The target is NrfJ, a protein from an unclassified member of the Nitrosomonadales. The site is a stretch of strands with exposed hydrophobic side chains, bordered by loops that offer tyrosines and charged groups.

Target sequence: MASTAVAAPQTNAADTAKPAVVLPAGHVPITAAPAAIQLTRKGKVLDVVDSPAYTYLQVTGDKAPVWLAAYKTDIAKGTVINYSDGVAMSNFHSKSLNRTFDTLIFVDRIEAEKK

The starting design is a three-helix minibinder of 74 residues: NMSKEEQREQGLRLLIFAVKTMFNPPRAAGRPGWLEKLERDIEIAIYDFAPDDEIDEYMEVAREAIRELAEANQ

Every statement about binding here traces back to a computed assessment of a modelled structure, and nothing is measured.

At the start, binder helix 1 lays Leu14 and Phe17 across the patch around target Phe106. Helix 2 supplies polar contacts, with Asp41 hydrogen bonding to target Tyr71 and Asp48 to target Ser94 and Ser96, while helix 3 rests against target Val21 and Ile30. Each step tests one mutation on the working design, meaning the best one so far.

Step 1 is L14W, in helix 1, where the leucine sits against target Met89, Phe92 and Phe106. The mutation is predicted to be harmless but no improvement, so the leucine stays. The tryptophan keeps Met89 and Phe106 and exchanges Phe92 for target Tyr54 as the binder shifts. The patch seems able to accommodate a bigger hydrophobic group, with the contact gained perhaps offsetting the one lost.

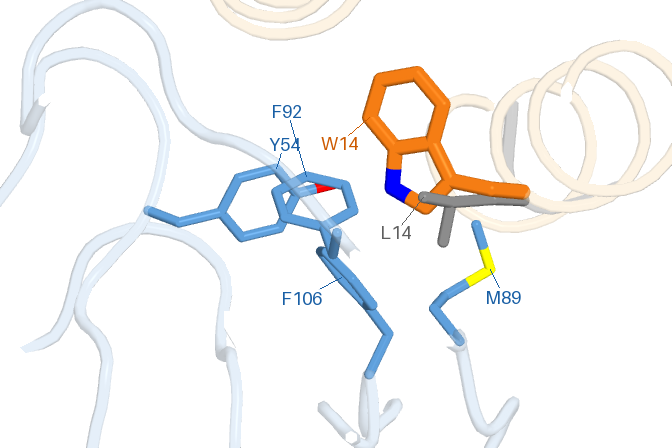
L14W with target Tyr54, Met89, Phe92 and Phe106, showing the old side chain in gray, the new one in orange and target residues in blue. The close-ups each come from a single predicted structure, whose polar contacts are dashed; the text goes by what most predictions agree on, which may be fewer bonds.

Step 2, Q10M, changes a glutamine one turn earlier that leans on target Met89. This is predicted to diminish binding sharply, and it is dropped. The model cannot place the variant with confidence, so there are no new contacts to interpret. Pairing methionine with methionine looks reasonable on paper, but a hydrophobic neighbor is no guarantee that a hydrophobic replacement will suit.

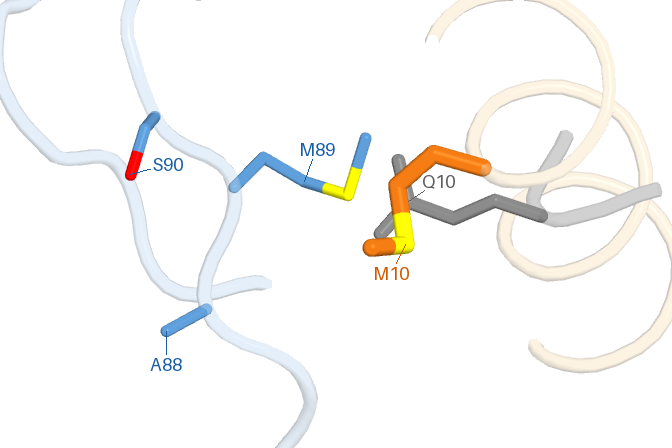
Q10M beside target Ala88, Met89 and Ser90.

Step 3 reverses a charge in helix 2 with K37E. The lysine only grazes target Tyr71. The variant is expected to be a stronger binder and becomes the working design. The binder shifts, yet Glu37 makes no lasting contact with the target, so direct contacts don't explain the gain. A better electrostatic match with nearby target Lys72 is possible, though only as a guess.

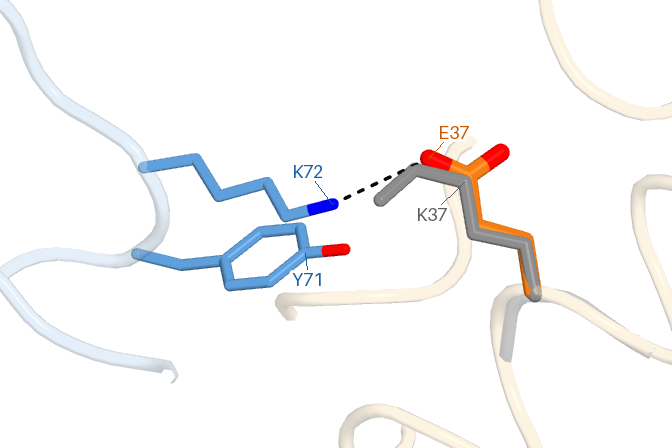
K37E near target Tyr71 and Lys72, with the old binder overlaid on the new pose.

Step 4 is K20S, in helix 1. This lysine lay against target Ile30 in the starting design but has no consistent partner in the working design. With serine, the binder is predicted to bind much more weakly, and Lys20 stays. The serine finds no partner either, and the binder moves on the target. The contacts leave the loss unexplained, although serine's poorer fit to a helix could contribute.

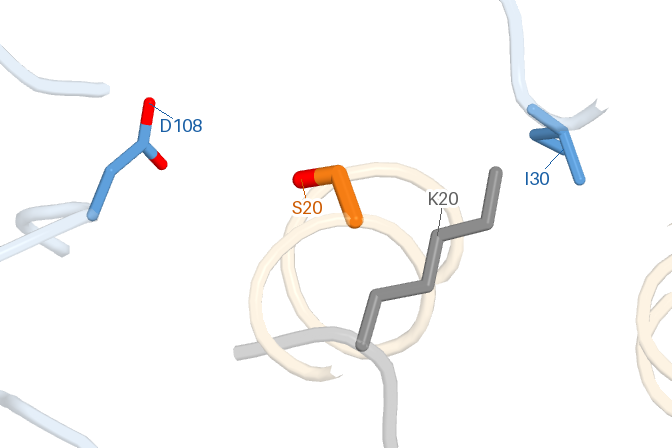
K20S with target Ile30 and Asp108.

In step 5, M22D replaces a helix 1 methionine nestled against target Tyr54 and Tyr71. By the model, the result is far less likely to bind, and it is discarded. In the shifted complex, the aspartate loses Tyr54 and only brushes Tyr71. A flexible, nonpolar side chain can mold itself to aromatic rings, whereas a short carboxylate probably lacks the reach and is costly to take out of water.

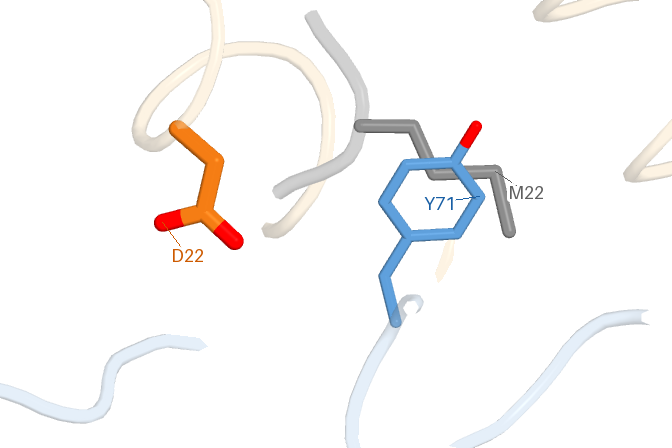
M22D and target Tyr71, with the old binder superimposed on the new pose.

Step 6, F49Y, adds a hydroxyl to the helix 2 phenylalanine that rests on target Phe92. The mutation is predicted to be very harmful, so Phe49 is retained. No reliable placement emerges for the variant. One possibility is that the ring occupies a snug, nonpolar spot with neither room nor a hydrogen bond partner for the hydroxyl.

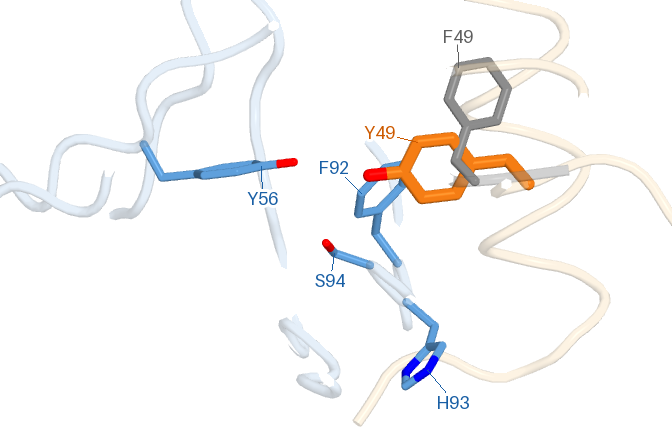
F49Y laid onto the earlier design's pose, among target Tyr56, Phe92, His93 and Ser94.

Step 7 is P25Q, near the end of helix 1, where the proline has no regular contact with the target. It is predicted to boost binding and is carried forward. Gln25 lies against target Tyr71, and binder Phe17 picks up target Gly86. The benefit could come from the longer side chain, from relieving proline's constraint on the helix, or from both.

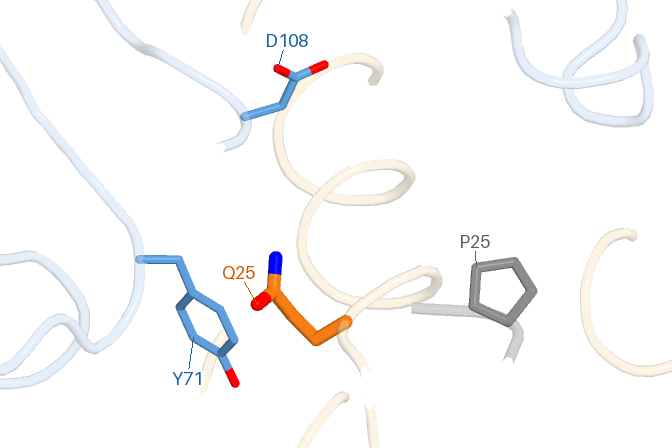
P25Q with target Tyr71 and Asp108, the old binder overlaid on the new pose.

Step 8, A18M, lengthens a helix 1 side chain that just reaches target Tyr54. The variant is predicted to bind more tightly and takes over as the working design. Met18 presses against both Tyr54 and Phe106 of the target. It lies between binder Leu14 and Met22 on the same helical face, so it probably fills a gap and makes the hydrophobic strip continuous.

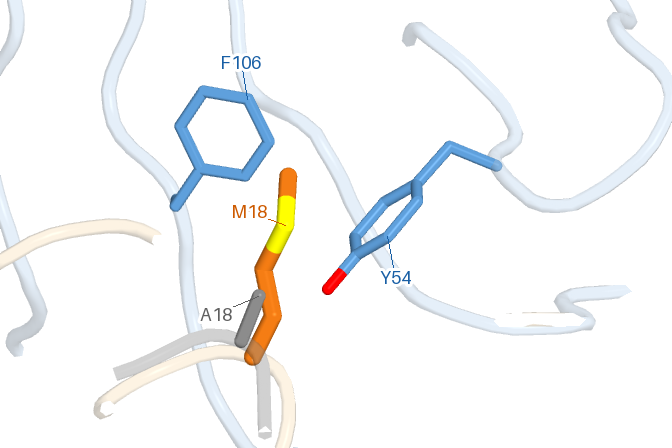
A18M with target Tyr54 and Phe106.

Step 9 moves to helix 3 with E68M, at a glutamate that lies against target Ile30. Predicted binding is essentially unchanged, and the mutation is not kept. The methionine only skims Ile30, so its extra hydrophobicity apparently buys no useful packing.

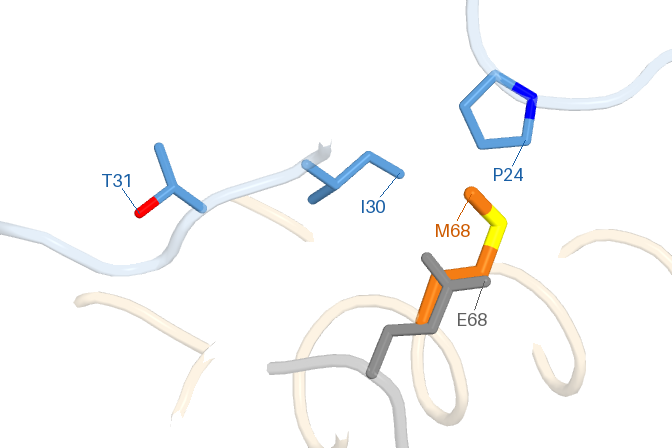
E68M near target Pro24, Ile30 and Thr31.

Step 10, Y58F, removes the hydroxyl from a helix 3 tyrosine that has no stable contact with NrfJ. The variant is expected to be neither a stronger nor a weaker binder, and Tyr58 stays. The phenylalanine doesn't engage the target either, as fits a position away from the interface.

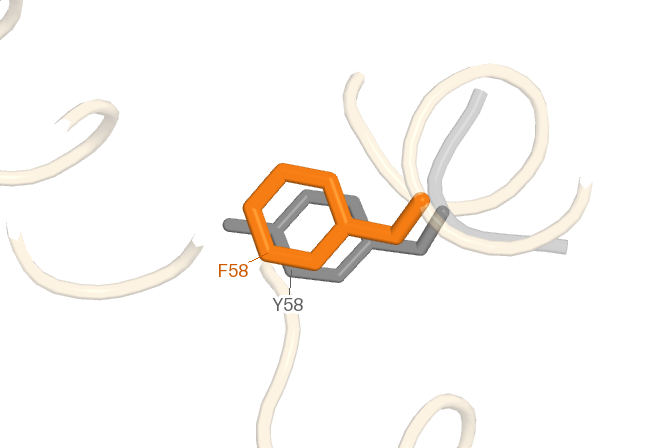
Y58F, with no target residue near enough to draw.

Step 11 is F49A, which removes the binder ring that meets target Phe92. This is expected to give a much weaker binder and is rejected. Alanine holds no contact, and the binder settles into a different placement altogether. Taken with F49Y, this suggests that the position needs both the bulk of the ring and its nonpolar tip.

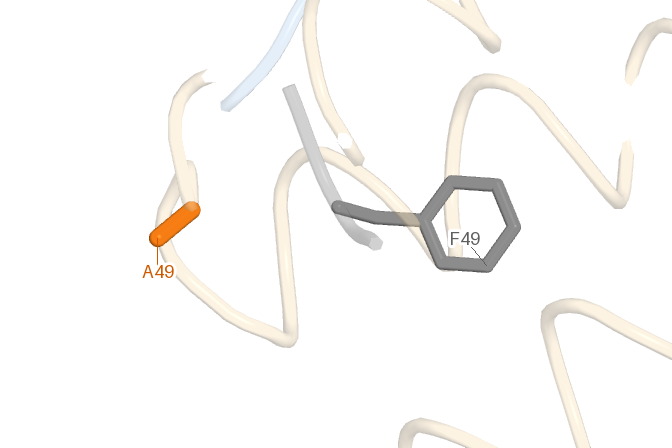
F49A with the old binder overlaid on the new pose and no target residue near enough to draw.

In step 12, P26L replaces a proline at the end of helix 1 that has only glancing contact with target Arg109. The mutation is predicted to be helpful and joins the working design. The binder shifts, and Leu26 settles against target Tyr71 and Lys72. Leucine plausibly offers a nonpolar surface to the tyrosine ring and the lysine's hydrocarbon stem, and losing the proline may also regularize the helix.

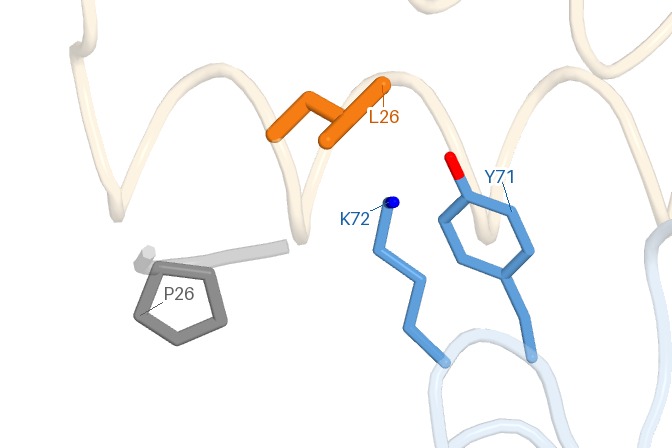
P26L with target Tyr71 and Lys72, the old binder superimposed on the new pose.

Step 13, E37K, restores the original lysine in helix 2. By now Glu37 lies against target Lys72 and forms a salt bridge with it. The reversal is predicted to be harmless, and with nothing gained, Glu37 stays. The binder shifts, and Lys37 sits close to the like charge of Lys72. The contacts don't explain why this is tolerated. The advantage of glutamate seen in step 3 may depend on context, mattering less once helix 1 has more packing.

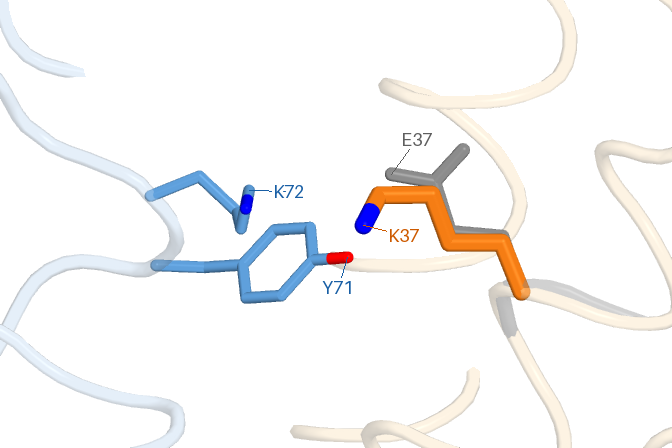
E37K near target Tyr71 and Lys72, with the old binder overlaid on the new pose.

Step 14, Q10N, shortens the helix 1 glutamine that rests on target Met89. By the model, the variant is about as likely to bind, and Gln10 is kept. Asparagine hardly reaches Met89, so close packing here seems dispensable. Set beside Q10M, this hints that staying polar matters more than length, though the two were tested on different working designs.

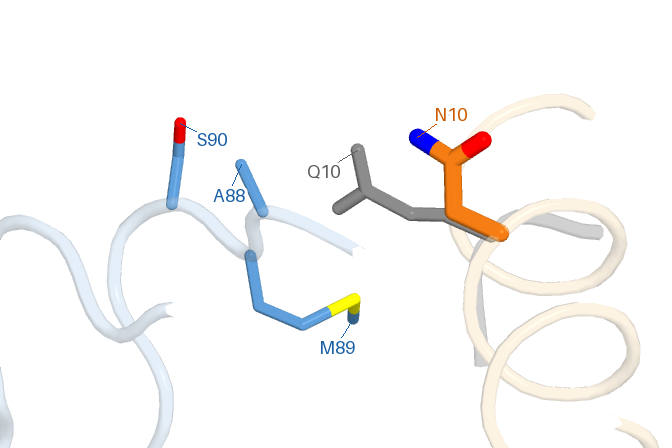
Q10N beside target Ala88, Met89 and Ser90.

Step 15 is R13E, a charge reversal at a helix 1 arginine with no persistent target partner. It is predicted neither to boost nor to diminish binding and is left out. The glutamate also lacks a partner, which suggests that charge matters little here. Binder Leu14 gains a contact with target Val87, without evident benefit.

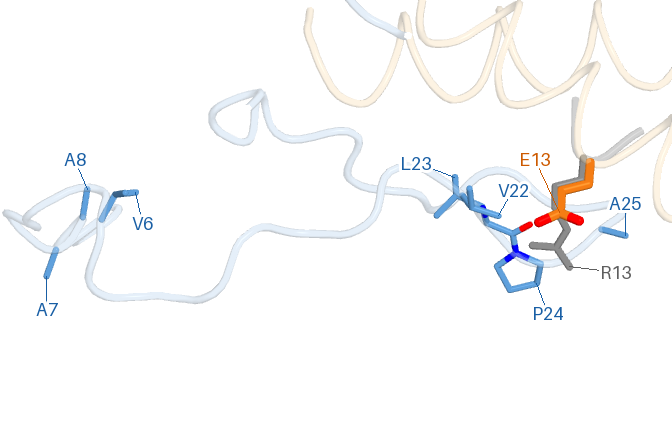
R13E with target Val6 to Ala8 and Val22 to Ala25.

Step 16, I55L, alters a helix 3 residue at the fringe of target Lys95. The variant is predicted to bind about as tightly as the working design, which stands. Leu55 has no firm target contact, though the binder shifts so that its Leu14 meets target Val87 and its Val61 meets target Val21. A conservative swap at the periphery apparently can rearrange contacts without improving the whole.

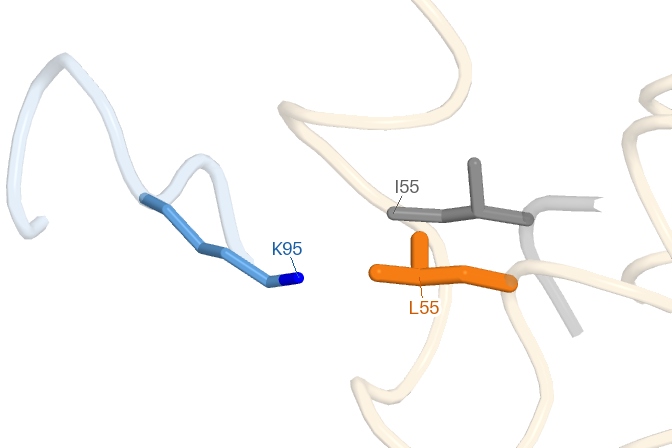
I55L next to target Lys95.

The best design overall carries K37E, P25Q, A18M and P26L. It is predicted to bind far more tightly than the start, and its interface is modelled with confidence.

Final sequence: NMSKEEQREQGLRLLIFMVKTMFNQLRAAGRPGWLEELERDIEIAIYDFAPDDEIDEYMEVAREAIRELAEANQ

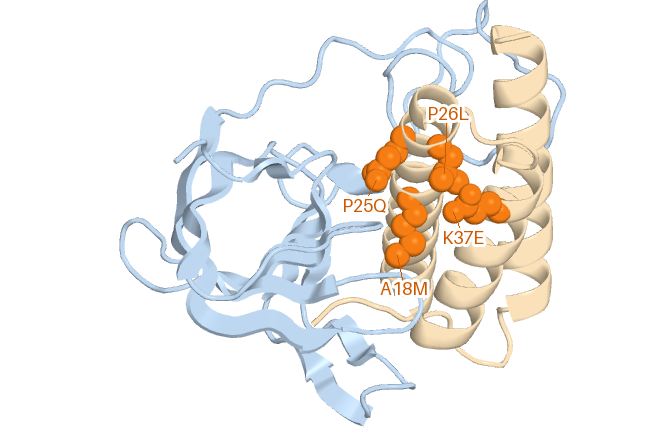
The final complex, with the target in pale blue, the binder in pale orange and side chains that differ from the start as orange spheres.

For this site on NrfJ, the predictions favor a helix with an unbroken hydrophobic face. Binder Leu14, Phe17, Met18 and Met22 cover the target from Met89 and Phe92 across Phe106 to Tyr54 and Tyr71, with long, nonpolar side chains preferred at positions 18 and 22. At the end of that helix, Gln25 and Leu26 do better than prolines, both reaching target Tyr71 and the leucine also Lys72. On helix 2, position 49 favors phenylalanine against target Phe92.

The models surround this core with polar contacts: binder Thr21 to target Asp108, Asp41 to target Tyr71 and Lys72, Asp48 to target Ser94 and Ser96, and Asp52 to target Lys95. These were never mutated, so their individual worth is unknown. Glutamate is a reasonable choice at binder position 37, although its advantage varies with context.

The changes to avoid in the binder, by these predictions, are aspartate at 22, tyrosine or alanine at 49, methionine at 10 and serine at 20. Extra bulk at 14 and the mutations tried on helix 3 offer nothing, while the clearest structural gains come from extending helix 1 side chains toward the target's aromatic residues.